# Design review: an antibody Fv against the YokE-like PH domain-containing protein

The target was the YokE-like PH domain-containing protein, and the binder was an antibody Fv made of a heavy chain (HC) and a light chain (LC). No binding measurement informs this review: the structures and outcomes alike are computed. Residues are numbered sequentially along each chain, not in an antibody scheme.

Target sequence: MNPILTAAKQLLHKEEKILSTLKCSLTGYTITHKVPYPGMLLATNQRLLFFSQYKNTFIAEFDYEKILSIETKRRIFDKKIIFYYEDEYITLGYITSSNVEAFIDLLQRNSKTSTGL

Starting design: VH: EVQLVESGGGLVQPDGSLRLSCAVSGYLSDNYVSINWIRQTPGKGLEWVASVTRNGMKVYNPSVKGRITISRDGSKNTFYLQMNSLRAEDTAVYYCAKLDKGKGTLYFSVWGQGTLVTVSS VL: DIQLTQSPSSLSASVGDRVTITCRASKSLIYDGKNYLNWYQQKPGRAPKLLIYAASTLQSGVPSRFSGSGSGTHFTLTISSLQPEDFATYYCQQTDAMAYTFGQGTKVEIK

In silico complex, binder last:
Amino acid sequence: MNPILTAAKQLLHKEEKILSTLKCSLTGYTITHKVPYPGMLLATNQRLLFFSQYKNTFIAEFDYEKILSIETKRRIFDKKIIFYYEDEYITLGYITSSNVEAFIDLLQRNSKTSTGL
Amino acid sequence: EVQLVESGGGLVQPDGSLRLSCAVSGYLSDNYVSINWIRQTPGKGLEWVASVTRNGMKVYNPSVKGRITISRDGSKNTFYLQMNSLRAEDTAVYYCAKLDKGKGTLYFSVWGQGTLVTVSS
Amino acid sequence: DIQLTQSPSSLSASVGDRVTITCRASKSLIYDGKNYLNWYQQKPGRAPKLLIYAASTLQSGVPSRFSGSGSGTHFTLTISSLQPEDFATYYCQQTDAMAYTFGQGTKVEIK
């Protein structure tokens, strides 16, 4: 089992399930100082969790209700998901998972947002 | 002038729960980034535990493995650290500290006095 | 994680002595040309107090006998003429990456 998934299962609340995962790099102004941190984003039935695996390790938690919009940007060679969390854009790039569209759909449903806003 | 005052420490049984509070007085200026909990033990020194940023992002040290939740009272400048499934290694003085940005870098500008948590063995 | 190792772990010195404490980071603390290394002072029973941020910038209200220098992975805190109130434990700390980490501390004692 992926070491991040093993660690994540120890974090889950009672009745919390991992619904989807995305291997990506996370970038945010206050959280990462605009440096992309590779890791894994886990969408659960309760919250969005990011586990870093670069330089230092940390776990970031995002409330679905605080995601105000989700954008996708498509380039020939990569795809980025950008979500607006309260007052800050969080960028997911360098996505190596093949389930990107399914993950976006799940994120939209759990946050009650639509893509492209 | 910002002041931070921790409360809620005390003696607790293993596997018990405890909620710490950090009351923030004064104005949180534009350079304010986050409120943080940092704990100190004689054996492990100072260890960063968790942050809640001014925009509500919650960030955790993996060492606390989901046993700890940081939060903020939405209507007040009070910040909380909920600690569950407490273990002997959680015995420490817990500080809240304000992370600021200045000259393009980050630092803990103001610390509270600390509150002692003792997990009886 | 970025480990910060301080040297020495403790030292004894007399009032008036020049004291130098070093901090070695396991990875460079430079981002965008700036060093994310801070120094704190802690007296027994008290909270840490910020002395220096950005490796060399003195916090307001901190006496000028304190100075910081270094870059990348090697940093020093210097007290040019030790005063009685400077007997304390000193910590370096990095904010280059979360989880933020601290050095193990350097205790400065009266000789």
């Amino acid at each position: 089992m992926n070491p991040i998934l093993t660690a994540a299962k120890q974090l889950l609340h009672k009745e919390e399930k991992i619904l989807s995962t995305l291997k990506c790099s996370l970038t945010g102004y206050t959280i990462t100082h605009k440096v992309p941190y590779p890791g894994m984003l886990l969408a659960t039935n309760q919250r969005l969790l990011f586990f870093s695996q670069y330089k230092n390790t940390f776990i970031a938690e995002f409330d679905y209700e605080k995601i105000l919009s989700i954008e996708t940007k498509r380039r020939i060679f990569d795809k980025k998901i950008i979500f607006y969390y309260e007052d800050e854009y969080i960028t997911l790039g360098y996505i190596t998972s093949s389930n990107v569209e399914a993950f976006i759909d799940l994120l939209q449903r759990n946050s009650k947002t639509s893509t492209g806003l | 002038e910002v002041q931070l005052v921790e409360s809620g420490g005390g003696l607790v049984q293993p596997d018990g729960s405890l909620r710490l509070s950090c009351a923030v007085s004064g104005y949180l200026s534009d350079n304010y980034v986050s409120i943080n909990w940092i704990r100190q033990t004689p054996g492990k020194g100072l260890e960063w535990v968790a942050s809640v940023t001014r925009n509500g992002m919650k960030v955790y040290n993996p060492s606390v493995k989901g046993r700890i939740t940081i939060s903020r009272d939405g209507s007040k400048n009070t910040f909380y650290l909920q600690m569950n499934s407490l273990r002997a290694e959680d015995t420490a003085v817990y500080y809240c500290a304000k992370l600021d940005k200045g000259k393009g870098t980050l630092y803990f500008s103001v610390w509270g006095q600390g509150t002692l948590v003792t997990v009886s063995s | 994680d970025i480990q910060l190792t301080q040297s020495p772990s403790s030292l004894s010195a007399s009032v008036g002595d020049r004291v130098t404490i070093t901090c070695r980071a396991s990875k460079s603390l430079i981002y965008d040309g700036k060093n994310y290394l801070n120094w704190y002072q802690q007296k027994p029973g008290r909270a840490p107090k910020l002395l220096i941020y950005a490796a060399s910038t003195l916090q307001s209200g901190v006496p000028s006998r304190f100075s910081g220098s270094g870059s990348g992975t090697h940093f020093t805190l210097t007290i040019s003429s030790l005063q009685p109130e400077d007997f304390a434990t000193y910590y370096c700390q990095q904010t280059d990456a979360m989880a933020y980490t601290f050095g193990q501390g350097t205790k400065v004692e009266i000789k």

## The site

The epitope combined a loop, target Tyr29 to Pro36, with the stretch from target Lys55 to Phe62 and an acidic patch at target Glu86, Asp87 and Glu88. Lysines, aromatic residues and exposed strand backbone lay close together.

In the starting model, CDR-H2 did most of the heavy chain's work. HC Met57 sat among target Ile31, Phe62, Tyr85 and Ile90, HC Asn55 hydrogen-bonded to target Asp87 and Glu88, and HC Lys58 and HC Tyr60 paired backbone to backbone with target Glu61 and Ile59. The light chain covered target Lys55 to Thr57 through LC Asp1, LC Ile2 and CDR-L3, where LC Asp96 formed a salt bridge with target Lys55. LC Tyr31 reached target His33 and Val35.

Each mutant below was compared with the template, meaning the best design at that point.

## HC Tyr60Val

This CDR-H2 replacement appeared strongly detrimental to predicted binding. In the template, HC Tyr60 paired through its backbone with target Ile59. The valine mutant gave no reliable modelled placement, so its contacts could not be read. Valine lacks the tyrosine's large aromatic ring, which may have helped hold this strand edge in place. The template was kept.

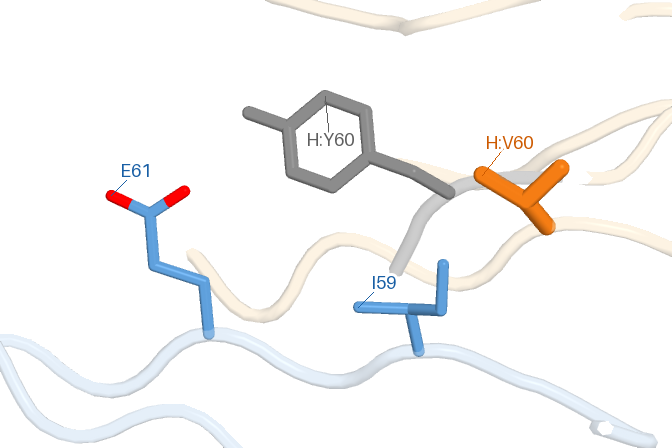
HC Tyr60Val, with the old side chain in gray, the new one in orange and target Ile59 and Glu61 in blue. Throughout, dashed lines are the polar contacts of just the one model drawn; the text counts only contacts that most of the models share.

## HC Lys101Leu

Predicted binding, given this CDR-H3 replacement, dropped sharply. HC Lys101 had made only glancing contact with target Tyr29, and the leucine mutant had no dependable pose to compare. Leucine removed a positive charge, which may have mattered, but so slight a contact did not explain so large a loss. The template stood.

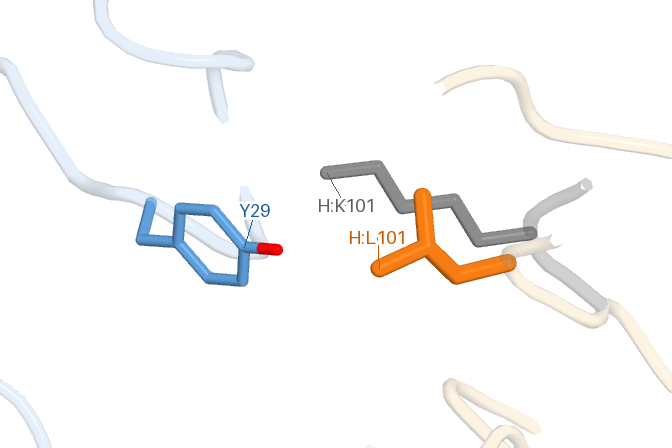
HC Lys101Leu beside target Tyr29.

## HC Met57Leu

When this CDR-H2 replacement was modelled, the complex was essentially unaffected. HC Met57 lay against target Ile31, Phe62, Tyr85 and Ile90, and HC Leu57 kept all of these except Ile90. Both side chains are nonpolar and similar in size, which probably explains the level prediction. With no gain to carry forward, methionine stayed in the template.

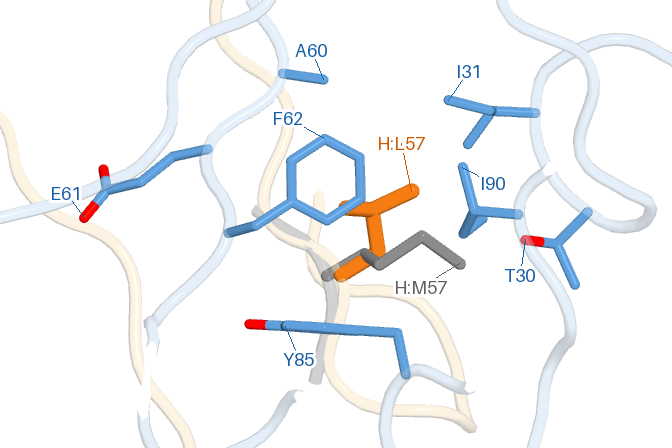
HC Met57Leu among target Thr30, Ile31, Ala60, Glu61, Phe62, Tyr85 and Ile90.

## HC Asn55Asp, HC Lys101Thr and LC Thr101Ser

The effect of this triple replacement on predicted target engagement was a large reduction relative to the template. HC Asn55 had hydrogen-bonded to target Asp87 and Glu88, while HC Lys101 and LC Thr101 only brushed target Tyr29 and Asn56. The mutant lacked a trustworthy pose. HC Asp55 would bring negative charge towards an already acidic patch, a plausible source of repulsion, but the three effects could not be separated. The template did not change.

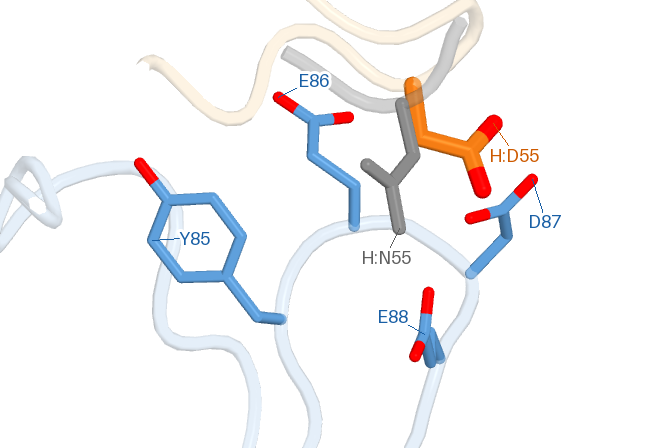
HC Asn55Asp, laid onto the earlier design's pose, near target Tyr85, Glu86, Asp87 and Glu88.

## HC Tyr60Glu

Predicted binding with this replacement worsened. HC Glu60 preserved the backbone pairing with target Ile59, so that bond alone was not enough. Elsewhere, LC Met98 lost its contact with target Phe58, and LC Ala99 lost its backbone pairing with target Thr57. As with valine, the aromatic ring was gone, and its loss is the likeliest common cause. Tyrosine remained.

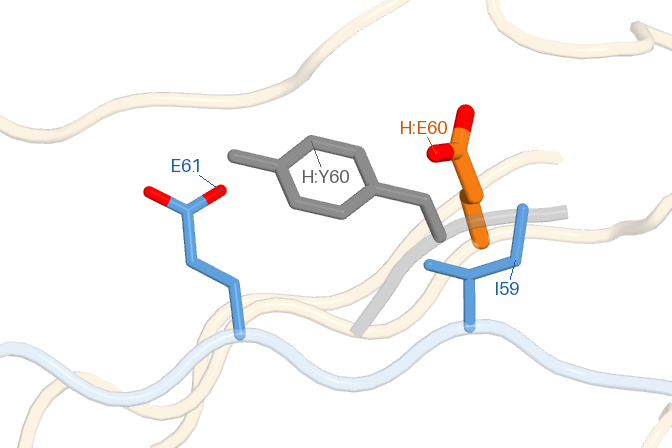
HC Tyr60Glu beside target Ile59 and Glu61.

## HC Asn55Ser

Versus the template, this mutant was predicted to bind better. HC Asn55 gave up its hydrogen bonds to target Asp87 and Glu88, and HC Ser55 touched target Lys66, Tyr85, Glu86, Asp87 and Glu88 only lightly. LC Asp1 also lost its contact with target Asn56. The contact list therefore did not explain the gain. A smaller, neutral polar side chain may simply have suited this crowded acidic patch. The serine mutant became the template.

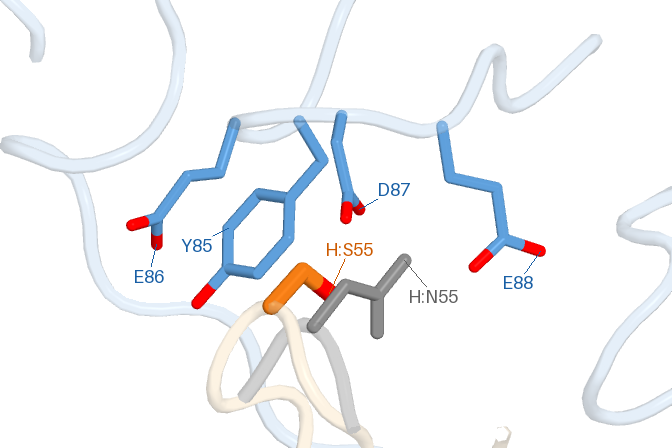
HC Asn55Ser near target Tyr85, Glu86, Asp87 and Glu88.

## LC Asp96Tyr

This CDR-L3 replacement appeared beneficial to predicted binding. In the current template, LC Asp96 no longer held its salt bridge and only grazed target Thr32 and His33. LC Tyr96 settled against target His33 and added a backbone hydrogen bond to it, while LC Tyr31 gained contact with target Val35. The larger aromatic surface probably used this loop better than a small acid did. The mutant was carried forward.

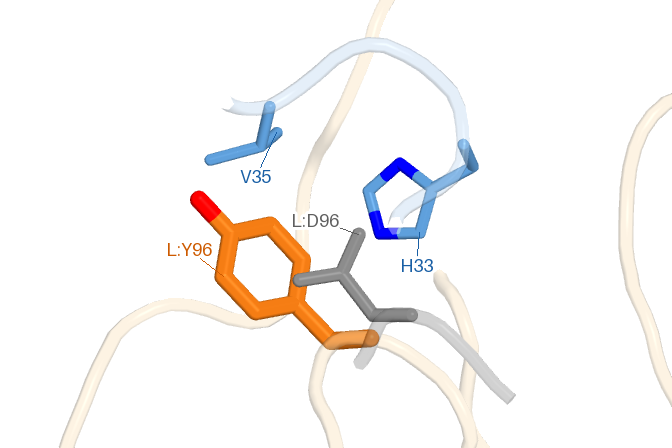
LC Asp96Tyr beside target His33 and Val35.

## LC Ala97Gly and LC Ala99Asn

Predicted binding, given this CDR-L3 pair, rose. LC Ala97 had rested on target Tyr37, and LC Gly97 made only light contact with target Tyr37 and Asn56. LC Ala99 had paired by backbone with target Thr57. LC Asn99 instead made a backbone hydrogen bond to target Asn56, lay against that residue, and used its side chain to hydrogen-bond the backbone of target Thr57. LC Asp1 gained a similar bond to the Thr57 backbone, and LC Met98 reached target Tyr37. The asparagine's added polar contacts offer a likely reason, although the glycine was never tested alone. Both replacements entered the template.

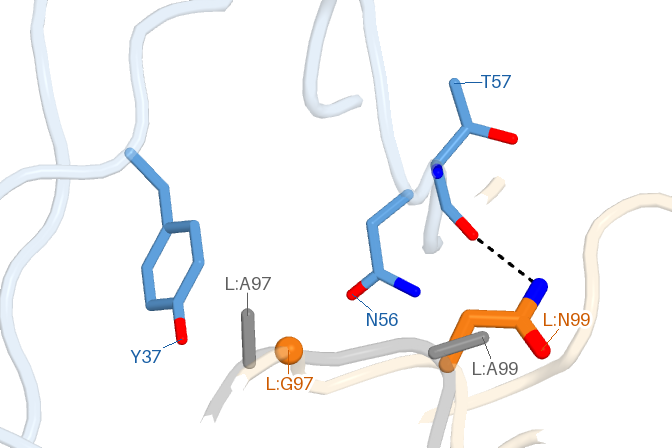
LC Ala97Gly and LC Ala99Asn near target Tyr37, Asn56 and Thr57.

## HC Val59Tyr

When this CDR-H2 replacement was modelled, the complex was destabilized. HC Val59 had covered target Phe58, and HC Tyr59 covered both Phe58 and target Ala60. HC Met57 also regained target Ile90, but HC Lys58 lost its side-chain contact with target Glu61. The much bulkier tyrosine may have disturbed its neighbors, outweighing the extra surface. Valine was retained.

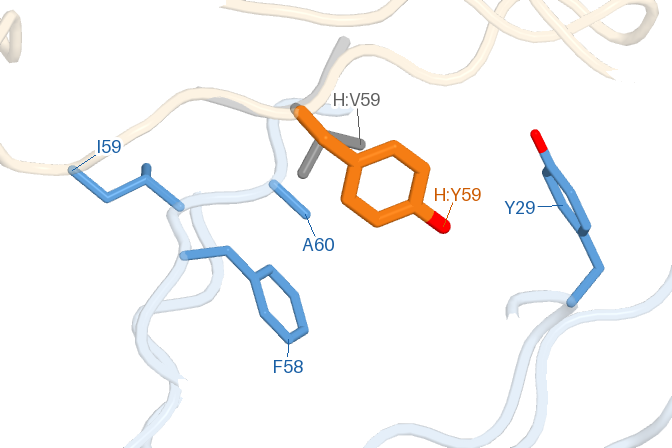
HC Val59Tyr beside target Tyr29, Phe58, Ile59 and Ala60.

## HC Lys101Glu

The effect of this CDR-H3 replacement on predicted target engagement was a reduction relative to the template. Locally the contacts looked richer, since HC Glu101 hydrogen-bonded to target Tyr29 and lay against it, where lysine had only skimmed it. Across the interface, however, LC Asp1 lost its bond to the target Thr57 backbone, and LC Tyr31 and LC Tyr96 lost contacts with target His33. Reversing the charge may have unsettled the arrangement. Lysine was kept.

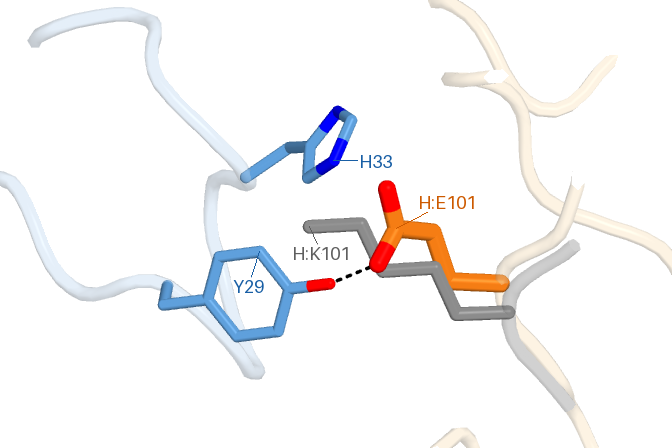
HC Lys101Glu beside target Tyr29 and His33.

## LC Tyr96Gly

Predicted binding with this replacement worsened. LC Tyr96 had lain against target His33 and made backbone hydrogen bonds to target His33 and Tyr37. LC Gly96 retained only faint contact with both. LC Met98 and LC Asn99 also lost backbone hydrogen bonds to target Asn56, despite a few new contacts elsewhere. Glycine has no side chain to replace the aromatic surface, which probably accounts for much of the loss. Tyrosine stayed.

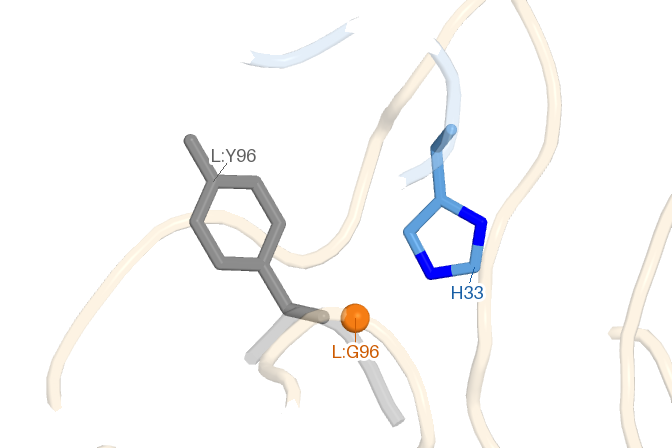
LC Tyr96Gly beside target His33.

## HC Val33Ile and LC Asn99Pro

Versus the template, this double mutant was predicted to bind worse. HC Ile33 in CDR-H1 kept the valine's contact with target Thr30. LC Pro99 lay against target Thr57 but lost the asparagine's hydrogen bonds to target Asn56 and the Thr57 backbone. Proline's side chain cannot hydrogen-bond, so LC position 99 is the likelier source of the loss, though the two replacements were not separated. Neither was adopted.

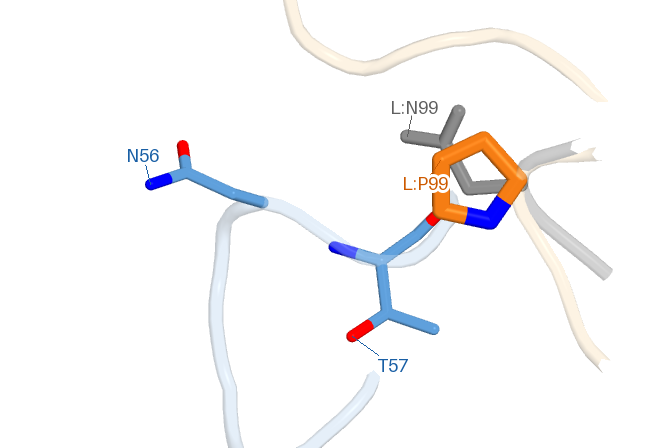
LC Asn99Pro near target Asn56 and Thr57.

## LC Leu29Val, LC Tyr36Leu and LC Thr95Tyr

This triple replacement appeared beneficial to predicted binding. LC position 29 had no steady target contact before or after. LC Leu36 kept the tyrosine's contact with target His33, and LC Tyr95 added a light touch on the same residue. The clearer changes lay nearby: LC Ile2 gained backbone pairing and side-chain contact with target Lys55, and LC Lys27 moved against that lysine. The contacts did not show which replacement was responsible. All three joined the template.

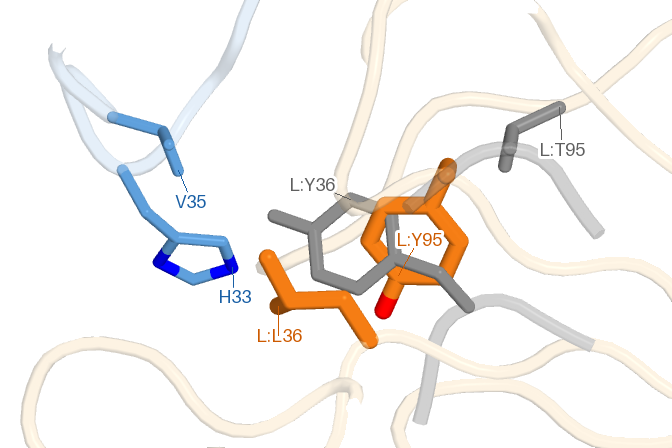
LC Tyr36Leu and LC Thr95Tyr near target His33 and Val35.

## LC Lys34Asn and LC Tyr96His

Predicted binding, given this pair, dropped sharply. LC position 34 had no steady target contact in either model. LC Tyr96 had covered target Val35 and Lys55 and made a backbone hydrogen bond to target Tyr37, whereas LC His96 only lay against Tyr37. HC Met57 lost target Ala60, and LC Asp1 lost its hydrogen bonds to target Thr57. Histidine's smaller, more polar ring may cover this surface less well, although LC Lys34Asn could have contributed. The template was unchanged.

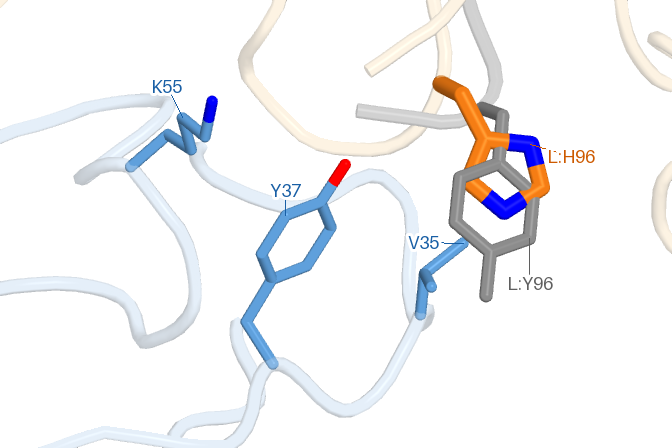
LC Tyr96His beside target Val35, Tyr37 and Lys55.

## HC Val33Gln, HC Val59Ile and LC Leu36Trp

When this triple replacement was modelled, the complex was destabilized. HC Gln33 made only light contacts with target Tyr29, Thr30 and His33. HC Ile59 kept target Phe58 and added target Ile31, but LC Trp36 lost the leucine's contact with target His33. The salt bridge from HC Arg54 to target Asp87 disappeared, as did the LC Ile2 backbone pairing with target Lys55. Tryptophan's bulk may have been poorly accommodated, but the trial could not assign blame. The template held.

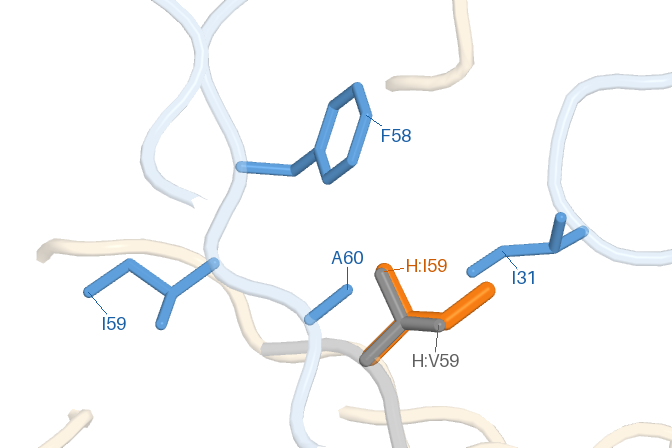
HC Val59Ile near target Ile31, Phe58, Ile59 and Ala60.

## HC Met57Asn

The effect of this CDR-H2 replacement on predicted target engagement was a large reduction relative to the template. HC Met57 had lain against target Ala60 and Phe62. HC Asn57 kept Phe62, reached target Tyr29 and Tyr85, and hydrogen-bonded to Tyr29 and the backbone of target Glu61. These extra bonds did not rescue it, probably because a polar amide suits this largely nonpolar pocket poorly. Methionine stayed.

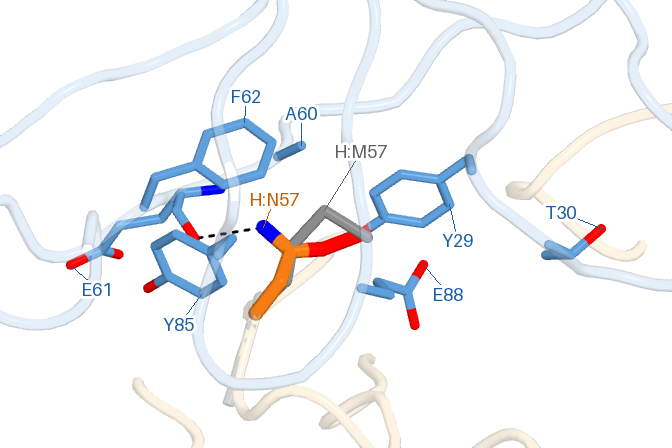
HC Met57Asn among target Tyr29, Thr30, Ala60, Glu61, Phe62, Tyr85 and Glu88.

## LC Asn99Met

Predicted binding with this replacement worsened. LC Asn99 had made a backbone hydrogen bond to target Asn56 and a side-chain bond to the target Thr57 backbone. LC Met99 exchanged these for contact with target Asn56 and Phe58. LC Ile2 and LC Gln94 found new bonds to Asn56, but LC Met98 lost its own, along with its contact with target Tyr37. Methionine's nonpolar side chain could not replace the lost side-chain hydrogen bond, a likely reason for the decline. Asparagine was retained.

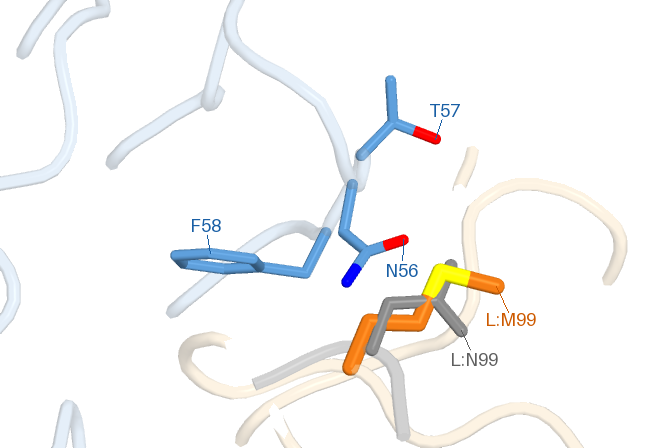
LC Asn99Met near target Asn56, Thr57 and Phe58.

## The final design

The best design overall was the template established by LC Leu29Val, LC Tyr36Leu and LC Thr95Tyr. It also carried HC Asn55Ser, LC Asp96Tyr, LC Ala97Gly and LC Ala99Asn, and was predicted to bind far better than the starting design.

Final design: VH: EVQLVESGGGLVQPDGSLRLSCAVSGYLSDNYVSINWIRQTPGKGLEWVASVTRSGMKVYNPSVKGRITISRDGSKNTFYLQMNSLRAEDTAVYYCAKLDKGKGTLYFSVWGQGTLVTVSS VL: DIQLTQSPSSLSASVGDRVTITCRASKSVIYDGKNLLNWYQQKPGRAPKLLIYAASTLQSGVPSRFSGSGSGTHFTLTISSLQPEDFATYYCQQYYGMNYTFGQGTKVEIK

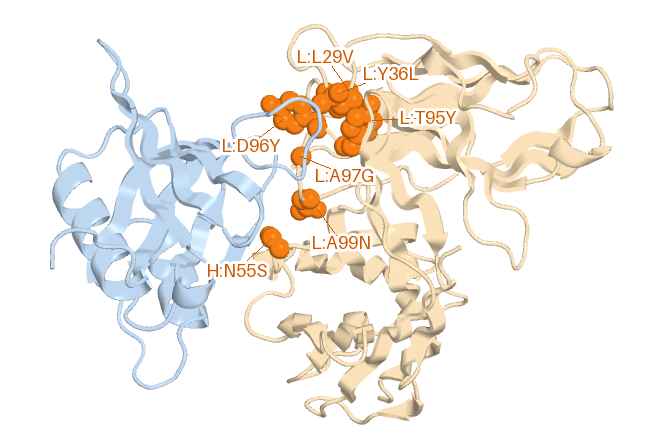
The whole final complex, with the target in pale blue, the binder in pale orange and the side chains that differ from the start as orange spheres.

## What this target wants from a binder

The predictions favor a CDR-H2 that lines up with target Ile59 and Glu61 while filling the neighboring nonpolar surface. HC position 57 needs a flexible nonpolar side chain: methionine and leucine were level, and asparagine was much worse. HC position 60 favors tyrosine, since backbone pairing alone did not save the glutamate. At HC position 59, valine is the safe choice. Tyrosine was worse, and isoleucine was tried only in a losing combination.

Facing the acidic patch, HC position 55 favors a small, neutral polar residue. Serine beat asparagine, and aspartate remains suspect, though it was tested only alongside other replacements. HC position 101 favors lysine: leucine and glutamate both lost, even though the glutamate gained local contacts.

On the light chain, position 96 favors tyrosine against target His33, Val35 and Lys55. Aspartate and glycine were weaker in the predictions, and histidine fell in a pair. Position 99 favors asparagine, which can bond to the target Thr57 backbone. Methionine lost that bond and declined, as did proline in a double mutant. The benefits at LC positions 29, 36, 95 and 97 came in combinations and remain unassigned.

The broader caution is to avoid judging a replacement by its local contacts alone. Several mutants gained a bond or more surface at the altered residue and were still predicted to bind worse.